# An antibody Fv against arsenate reductase

The target is arsenate reductase from Rhodanobacteraceae: MAEAAVLYGLAGTDACRKACAWLDRFGHAYRFVDTQRERPAPEALKAWAQAAGGWDALADRSGRAWKGLLPQRRNPESDPEWTLLIREHPGVLRQPLAVLADGTLLLGFTGGQYEKRFGKGRATA

The starting Fv, with heavy (HC) and light (LC) chains each numbered sequentially: VH: EVQLVQSGAEVKKPGDSLKISCKGSGYTFTSYWLGWVRQKPGKGLEWMGIINPGNSDTRYSPSSLGQVSISVDKSISTAYLQWSSLKASDTAMYYCAREGDYDEDSEFGNYFAYWGQGTLVTVSS VL: QSVLTQPPSVSAAPGQKVTISCSGSNSNIGLFGASWYQQLPETAPKLLIYESSKRASGIPDRFSGSKSGTSATLGITGLQTGDEADYYCGTLGDDPKTYVFGTGTKVTVL

Modelled complex:
Amino acid sequence: MAEAAVLYGLAGTDACRKACAWLDRFGHAYRFVDTQRERPAPEALKAWAQAAGGWDALADRSGRAWKGLLPQRRNPESDPEWTLLIREHPGVLRQPLAVLADGTLLLGFTGGQYEKRFGKGRATA
Amino acid sequence: EVQLVQSGAEVKKPGDSLKISCKGSGYTFTSYWLGWVRQKPGKGLEWMGIINPGNSDTRYSPSSLGQVSISVDKSISTAYLQWSSLKASDTAMYYCAREGDYDEDSEFGNYFAYWGQGTLVTVSS
Amino acid sequence: QSVLTQPPSVSAAPGQKVTISCSGSNSNIGLFGASWYQQLPETAPKLLIYESSKRASGIPDRFSGSKSGTSATLGITGLQTGDEADYYCGTLGDDPKTYVFGTGTKVTVL
Repeated sequence: MAEAAVLYGLAGTDACRKACAWLDRFGHAYRFVDTQRERPAPEALKAWAQAAGGWDALADRSGRAWKGLLPQRRNPESDPEWTLLIREHPGVLRQPLAVLADGTLLLGFTGGQYEKRFGKGRATA
Repeated sequence: EVQLVQSGAEVKKPGDSLKISCKGSGYTFTSYWLGWVRQKPGKGLEWMGIINPGNSDTRYSPSSLGQVSISVDKSISTAYLQWSSLKASDTAMYYCAREGDYDEDSEFGNYFAYWGQGTLVTVSS
Repeated sequence: QSVLTQPPSVSAAPGQKVTISCSGSNSNIGLFGASWYQQLPETAPKLLIYESSKRASGIPDRFSGSKSGTSATLGITGLQTGDEADYYCGTLGDDPKTYVFGTGTKVTVL
């Protein structure tokens, strides 16, 4: 079965668990990649930043992982700094990061955004 | 405005087949999952299963799997619950119920917002 | 295969407050929260509360809901004789393809 999305994030977080449960509940195929066990490649991270409109869109600045960074790490100024930071501290990513079949990204989880994007089995409008 | 209208009460004997119905109106039938809930005399509510009328994806509780069949006829906006051979233990009130809407800020909402009036099924020798 | 446990009954005088607990687990209530349903005698259930604390349309504000840890709570203030009914919590099961109702609580107005 063709997957509707690939989700990236820390498997034990509530947001990731909710997103997977939502997709399971409403019958959407997906694959989940635990970023603690499989760090995203730098090329993937750069592609996601480009698709999201910048590195700042990918970072969860309100989360515990971000707030735990040394102050000098909180202002990355280059692609290599950003990719190193996220690969060292995957919890910094807005998660789950869903890569849809058409290449678009969803960042984080709400039931409303997932229904808007995936539907609960409705025909598209 | 949203209405779920169920077929009338049934008096049956063990071994009889039965198909009861639930007709939805006031909304786009194929856009919302619709569930069946059983309530045996003097007992609580028991979820039996749920169907996506858009693609017929169907989920059953462990106690209902292989015991009943849930189906839809989307051309007439109607869901069905069907037995091939009733037992006395199938005596119960049966409700259909539609899942609620999501809004943009929904966290995760799996709930039954609209309920049919119920169909009483009595199975006795 | 978690069970949502509710007290079998609660009672209070008119005007008083009752609370009804719904005990679940980290894999159900703890993650998804709960909904609450009222079933008046001889009627279909009616949604009261969804997403743990949101009131359904037309439900008076004396009905409230909350979640703490793995438990959800329904509160009814200003208890009226018309509130005498059975109350059920509900949520996704441990398998999120399933749904589960609580064991039910009878509210008696003394």

Every structure and binding effect described here is computed, and none is measured.

## The light chain and the HC CDR3 loop

What happens if the starting design, our first incumbent, takes LC L31I and LC K97R? LC Leu31 rests against the target's Asp14, Arg17 and Lys18, and LC Lys97 against its Asp24. The variant scores below the incumbent. Its placement on the target is uncertain, so contacts cannot explain why. Both mutations conserve chemistry, but isoleucine branches closer to the backbone and arginine has a broader tip.

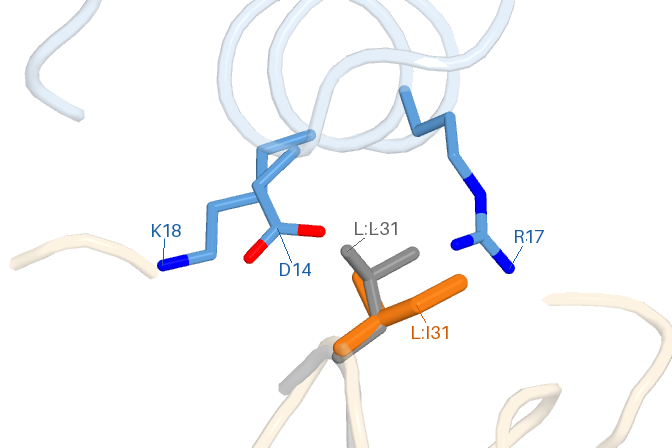
LC L31I beside target Asp14, Arg17 and Lys18, with the old side chain gray, the new one orange and the target's residues blue. Dashes in these pictures mark polar contacts in a single prediction; the description keeps to bonds found in a majority of the models.

How about HC Y102F with HC N110D? HC Tyr102 lies against target Phe26, Gly111, Glu115 and Lys120, while HC Asn110 grazes Arg25 and Phe26. This pair scores above the incumbent and replaces it. HC Phe102 keeps those neighbors and adds target Trp22, and HC Asp110 only brushes Arg25. Dropping the hydroxyl may suit this aromatic patch, and an acid may suit the nearby arginine. The gain comes despite a lost salt bridge between HC Glu104 and target Lys116.

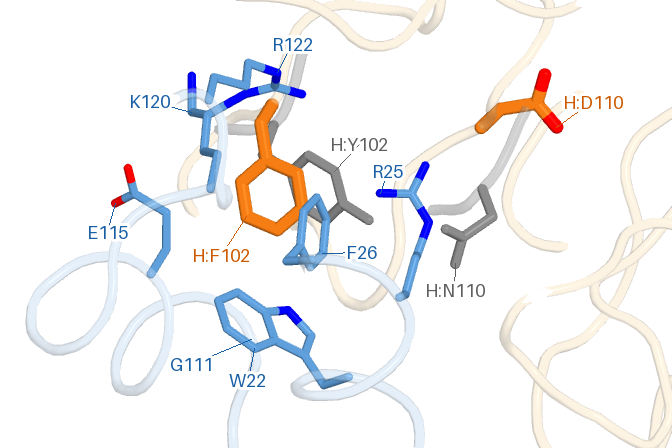
HC Y102F and HC N110D near target Trp22, Arg25, Phe26 and Glu115, with the old binder laid onto the new pose.

What do LC N26E and LC L31Y do? The backbone of LC Asn26 hydrogen-bonds to target Arg17, and LC Leu31 touches Asp14, Arg17 and Lys18. The result falls far below the incumbent, with no reliable binding position. Glutamate might seem a natural partner for arginine, but tyrosine may be too bulky here; the two effects cannot be separated.

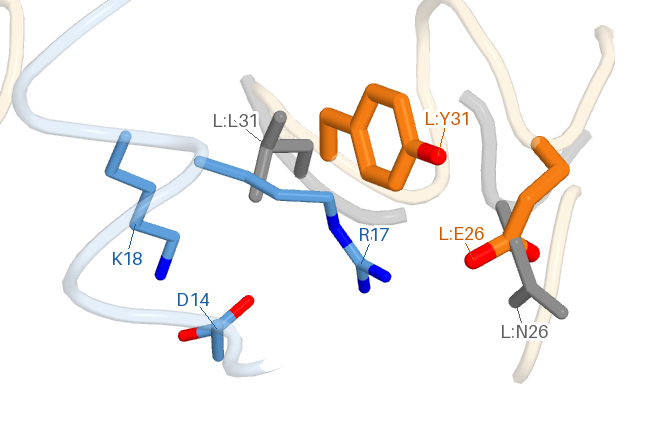
LC L31Y and LC N26E near target Asp14, Arg17 and Lys18.

Suppose LC L31I comes with HC E107D instead? Both old residues touch target Lys18, HC Glu107 through a salt bridge, and the glutamate also makes a backbone hydrogen bond to Trp22. The variant scores below the incumbent. HC Asp107 keeps both interactions and adds target Phe109, LC Ile31 keeps leucine's neighbors, and LC Leu92 loses touch with target Arg25. Such modest changes offer no clear explanation.

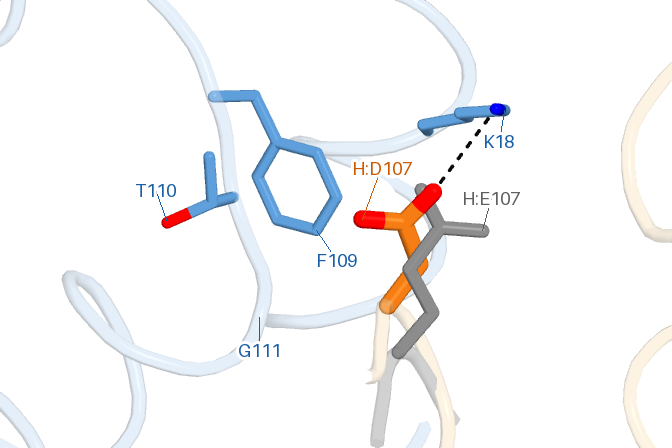
HC E107D among target Lys18, Phe109, Thr110 and Gly111.

## The heavy-chain loops and their neighbors

Where do HC N52Q and HC D110K lead? HC Asn52 hydrogen-bonds to the backbone of target Gly121, and HC Asp110 sits at the edge of Arg25. Together they score far below the incumbent, and the complex cannot be placed with confidence. Lysine beside arginine could be repulsive, while the longer glutamine could spoil the hydrogen bond.

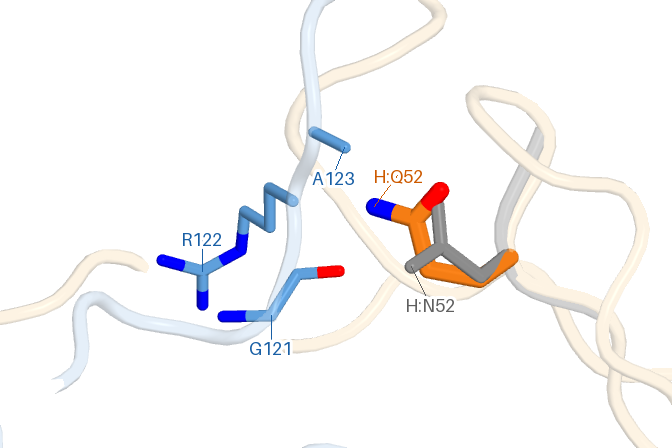
HC N52Q near target Gly121, Arg122 and Ala123, with the variant laid onto the earlier design's pose.

What comes of HC P53S and HC F108M? HC Pro53 has no lasting target contact. HC Phe108 nestles among target Lys18, Ala21, Trp22 and Arg25, with a backbone hydrogen bond to the last. The variant scores above the incumbent, and both mutations carry forward.

HC Met108 touches target Lys18, Ala21, Trp22 and Phe109, while HC Ser53 stays out of contact. HC Glu107 gives up its bonds to Lys18 and Trp22 and gains a backbone-to-backbone bond with target Gly111, and LC Asn26 loses its bond to Arg17. Flexible methionine may fit this hollow better than a rigid ring, though the serine could contribute indirectly.

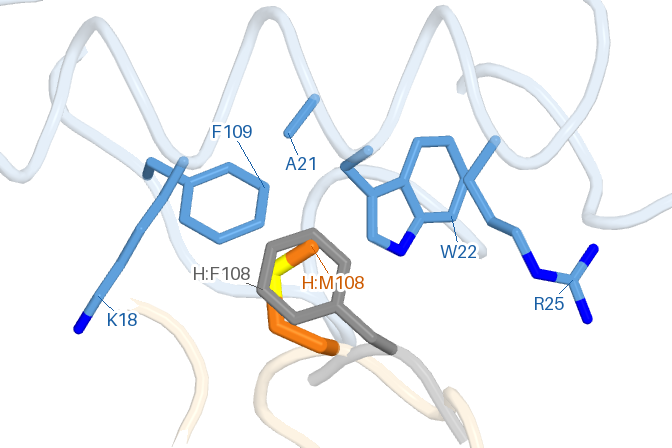
HC F108M among target Lys18, Ala21, Trp22, Arg25 and Phe109.

How does the Fv respond to HC S31N and HC W33L? HC Ser31 has no steady partner, whereas HC Trp33 leans on target Phe26 and hydrogen-bonds to the backbone of Lys120. The variant scores about level with the incumbent, which stays. HC Leu33 touches Phe26 and Arg25, and the backbone of HC Asn31 now bonds to Lys120. Elsewhere, HC Glu107 regains target Lys18 and HC Arg59 lets go of Asp24, so gains and losses may cancel.

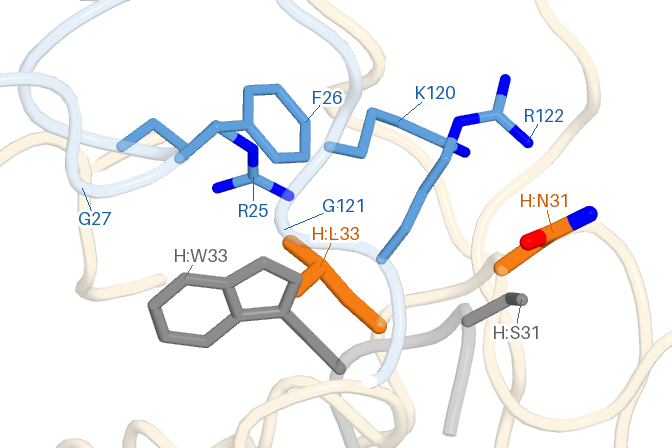
HC W33L and HC S31N near target Arg25, Phe26, Lys120 and Gly121.

What if the hydroxyl returns through HC F102Y, alongside LC N26D? HC Phe102 contacts target Trp22, Phe26, Gly111, Glu115 and Lys120, and LC Asn26 now only skims Arg17. This variant lands far below the incumbent. Salt bridges form from LC Asp26 to target Arg17 and from HC Asp110 to Arg25, but HC Tyr102 loses Trp22 and HC Glu107 loses its backbone bond to Gly111. Exposed charge pairs compete with water and may not repay poorer aromatic packing.

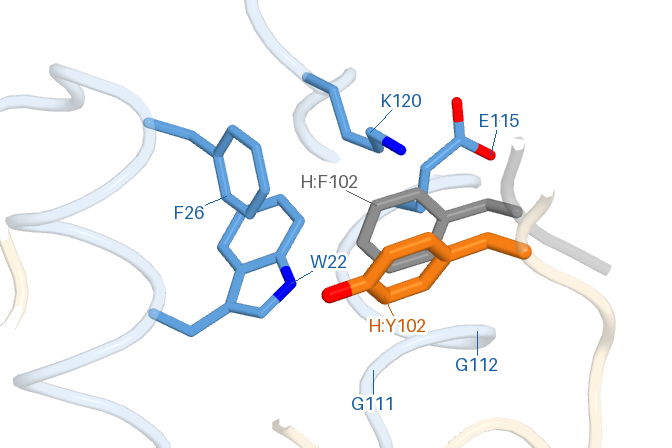
HC F102Y among target Trp22, Phe26, Gly111, Glu115 and Lys120.

Do HC S31N and HC F112Y change anything, given that neither old residue steadily touches the target? They score about the same as the incumbent and are not kept. HC Asn31 reaches target Arg122, HC Asn52 bonds to the backbone of Gly121, and HC Tyr112 finds no partner. These peripheral contacts appear to add little.

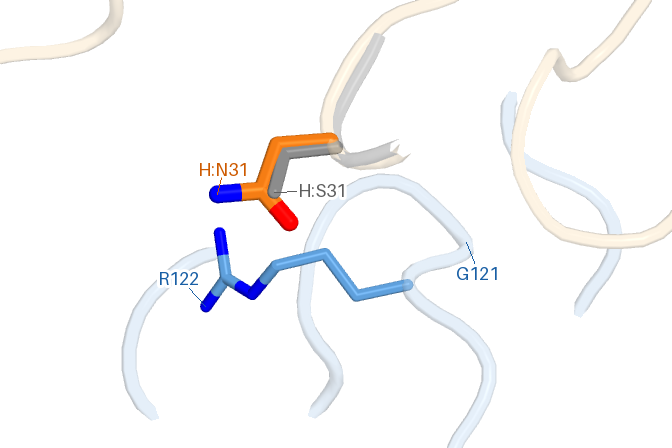
HC S31N near target Gly121 and Arg122.

## Around target Arg17 and Phe26

What follows from LC L31W with LC K97R? The old leucine spans target Asp14, Arg17 and Lys18, and the old lysine meets Asp24. The pair scores far below the incumbent. The Fv shifts on the target, and LC Trp31 retains only Arg17, while LC Arg97 still touches Asp24. The large indole probably cannot settle where leucine does.

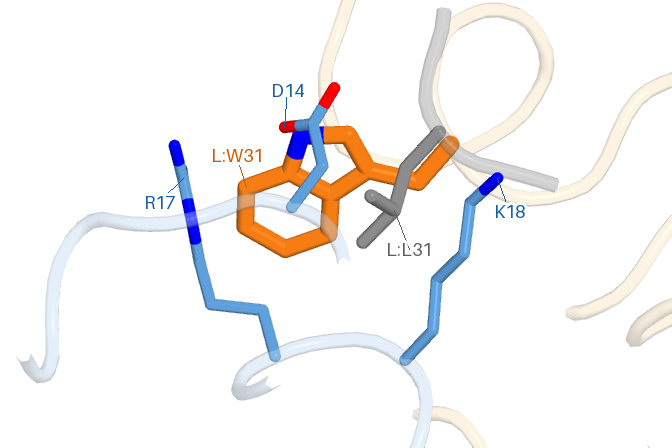
LC L31W beside target Asp14, Arg17 and Lys18.

And HC W33L with LC Y99L? HC Trp33 engages target Phe26 and the Lys120 backbone, while LC Tyr99 has no consistent contact. The variant scores neither clearly above nor below, so the incumbent stands. HC Leu33 keeps Phe26 without the hydrogen bond, and LC Leu99 brushes target Arg25. That arginine trades its salt bridge with HC Glu99 for bonds to the HC Met108 and HC Gly109 backbone. Both variants carrying HC Leu33 suggest that a smaller hydrophobic side chain suffices against Phe26.

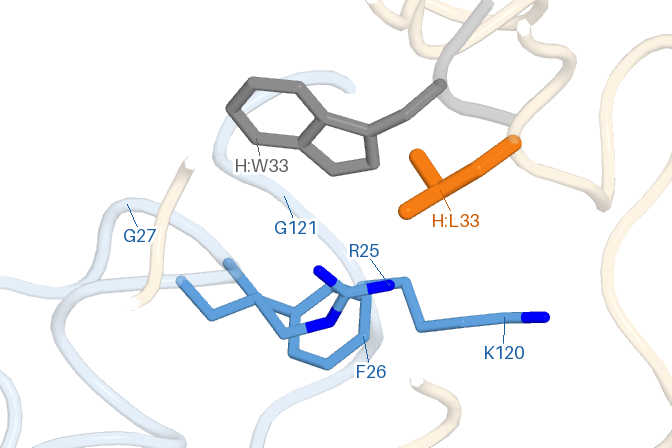
HC W33L near target Arg25, Phe26 and Lys120.

## The rim and center of the interface

What about HC S31N with HC A113L, again at positions without steady target contact? The variant scores above the incumbent and takes its place. Neither new side chain holds the target, so contacts do not explain the gain. Since HC S31N appears in earlier level results, HC Leu113 is the likelier contributor, perhaps by supporting the CDR3 loop, but it is never tested alone.

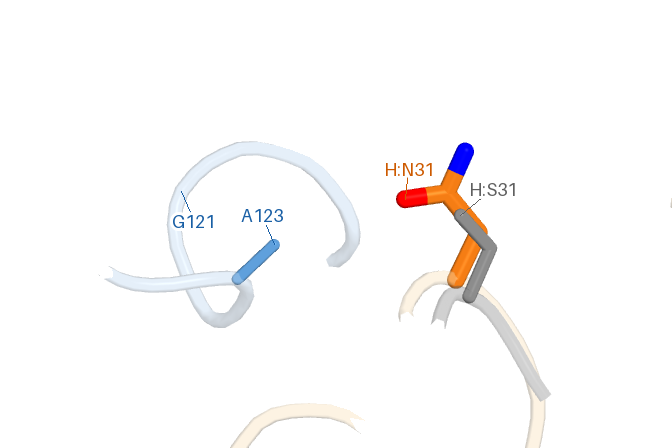
HC S31N near target Gly121 and Ala123.

How do HC R59S and HC F102L fare? HC Arg59 hydrogen-bonds to the backbone of target Asp24 and Arg25, and HC Phe102 contacts Trp22, Phe26, Gly111 and Glu115. They score far below the incumbent. HC Ser59 no longer reaches the target, and HC Leu102 loses both aromatic partners while adding Lys120. HC Met108 also slips off target Lys18 and Ala21, and HC Glu99 swaps Arg25 for Lys120. The shorter side chains seem to loosen the hold on this helix.

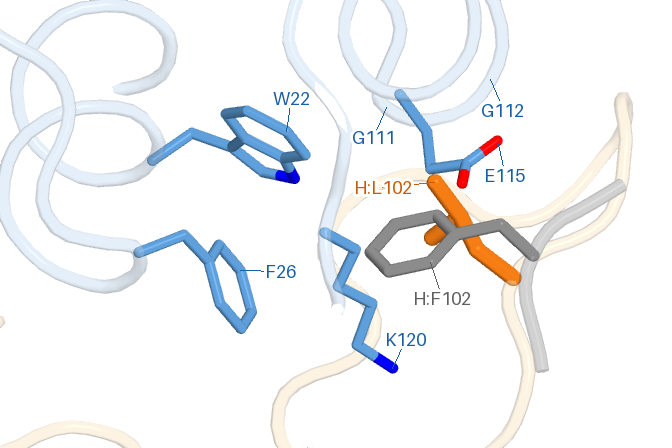
HC F102L among target Trp22, Phe26, Gly111, Glu115 and Lys120.

What is the effect of adding positive charge with HC D57K and LC N26K? HC Asp57 lightly touches target Gly27, and LC Asn26 lightly touches Arg17. The variant drops far below the incumbent. HC Lys57 hydrogen-bonds to the Gly27 backbone, but LC Lys26 has no partner. HC Phe102 loses target Phe26, HC Met108 its backbone bond to Trp22, and HC Glu99 its bridge to Arg25. Extra lysines may be unwelcome against a face already rich in arginine and lysine.

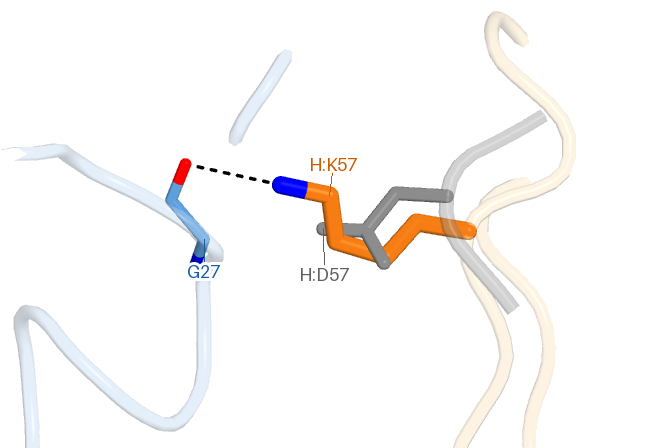
HC D57K beside target Gly27.

What happens with HC G54L and LC L31A? HC Gly54 makes no regular contact, and LC Leu31 covers target Asp14, Arg17 and Lys18. The pair scores far below the incumbent and yields no dependable complex. Alanine may be too short to reach those side chains, or replacing glycine may strain the HC CDR2 loop.

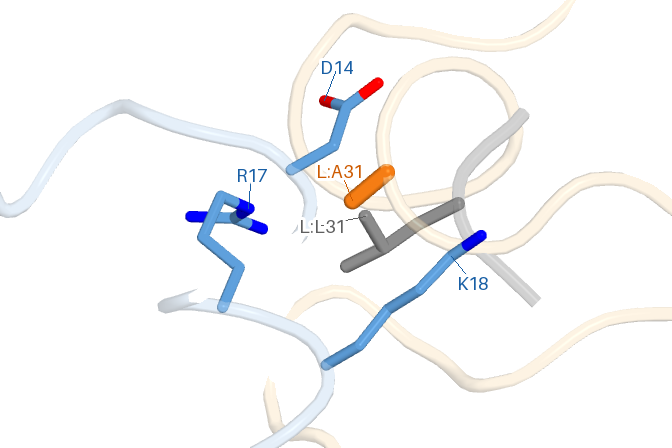
LC L31A beside target Asp14, Arg17 and Lys18.

What if HC F102L is combined with LC L31I? The phenylalanine lies by target Trp22, Phe26, Gly111 and Glu115, and the leucine by Asp14, Arg17 and Lys18. This variant also scores far below the incumbent, with its position unresolved. Both sites remain hydrophobic, which suggests that shape matters as well.

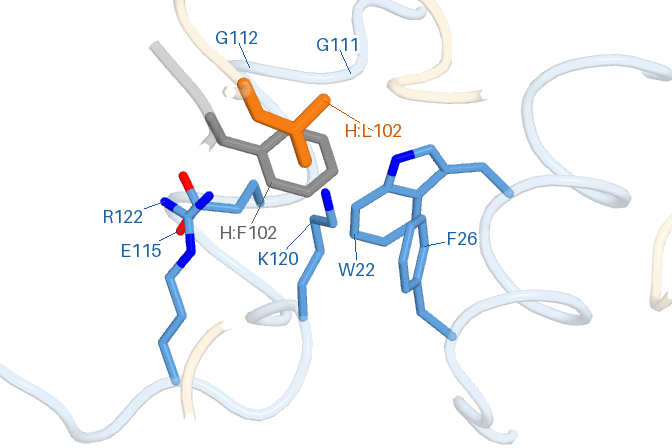
HC F102L near target Trp22, Phe26, Gly111 and Glu115.

And where do HC I50Q and HC M108Y leave us? HC Ile50 grazes target Arg25, while HC Met108 touches Lys18, Ala21, Trp22 and Phe109, with a backbone bond to Trp22. The outcome is far below the incumbent. HC Tyr108 bonds to the Trp22 backbone but loses Ala21. Target Arg25 gains HC Gln50, HC Asp110 and the LC Thr98 backbone as partners, and loses HC Glu99. The added polar bonds may not offset a ring that fits less well than methionine.

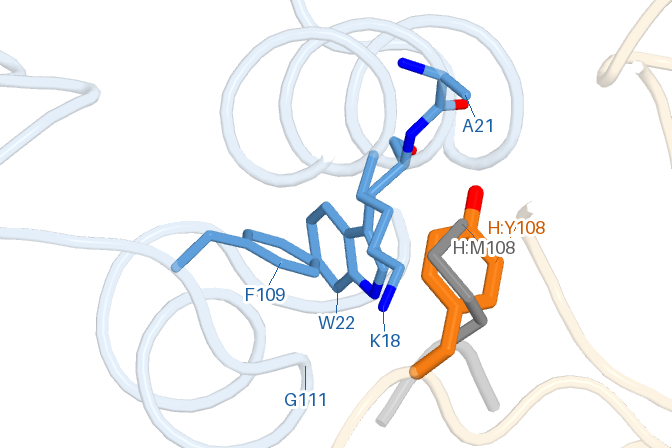
HC M108Y among target Lys18, Ala21, Trp22 and Phe109.

## What this target wants

The best design overall carries HC S31N, P53S, Y102F, F108M, N110D and A113L, with the LC unchanged. It scores far above the start, and its predicted interface is confident.

Its sequence is: VH: EVQLVQSGAEVKKPGDSLKISCKGSGYTFTNYWLGWVRQKPGKGLEWMGIINSGNSDTRYSPSSLGQVSISVDKSISTAYLQWSSLKASDTAMYYCAREGDFDEDSEMGDYFLYWGQGTLVTVSS VL: QSVLTQPPSVSAAPGQKVTISCSGSNSNIGLFGASWYQQLPETAPKLLIYESSKRASGIPDRFSGSKSGTSATLGITGLQTGDEADYYCGTLGDDPKTYVFGTGTKVTVL

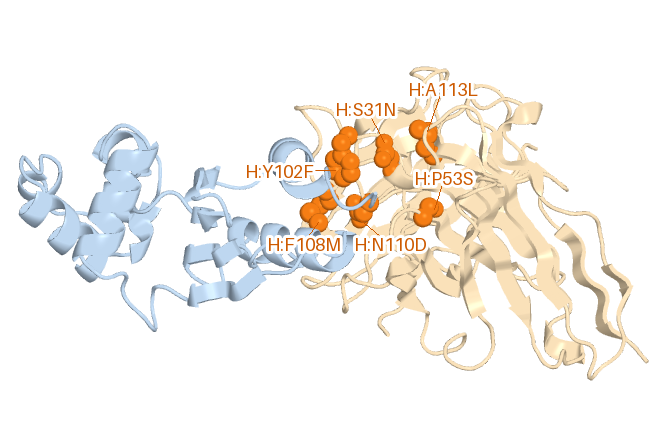
The whole final complex, with the target pale blue, the binder pale orange and the side chains that differ from the start as orange spheres.

The predictions favor well-fitted hydrophobic side chains along the target helix from Asp14 to Phe26, although mutations always come in pairs, so individual preferences are inferred. HC position 102 favors phenylalanine against target Trp22 and Phe26, and HC position 108 favors methionine among Lys18, Ala21, Trp22 and Phe109. LC position 31 favors leucine across Asp14, Arg17 and Lys18: every variant replacing it scores lower. HC position 33 accepts tryptophan or leucine against Phe26.

Around these, the modelled complex has HC Arg59 bonding to the backbone of target Asp24 and Arg25, HC Glu99 pairing with Arg25, and the HC Ser106 and HC Glu107 backbone bonding to Gly111. LC Phe32 and LC Pro96 cover target Ala21, LC Leu92 meets Arg25, and LC Lys97 meets Asp24.

The predictions argue against tyrosine or leucine at HC 102, tyrosine at HC 108, shortening HC Arg59, a charged residue at LC 26, and added lysines facing this basic surface. They give little reward for new salt bridges or hydrogen bonds that come at the cost of central packing.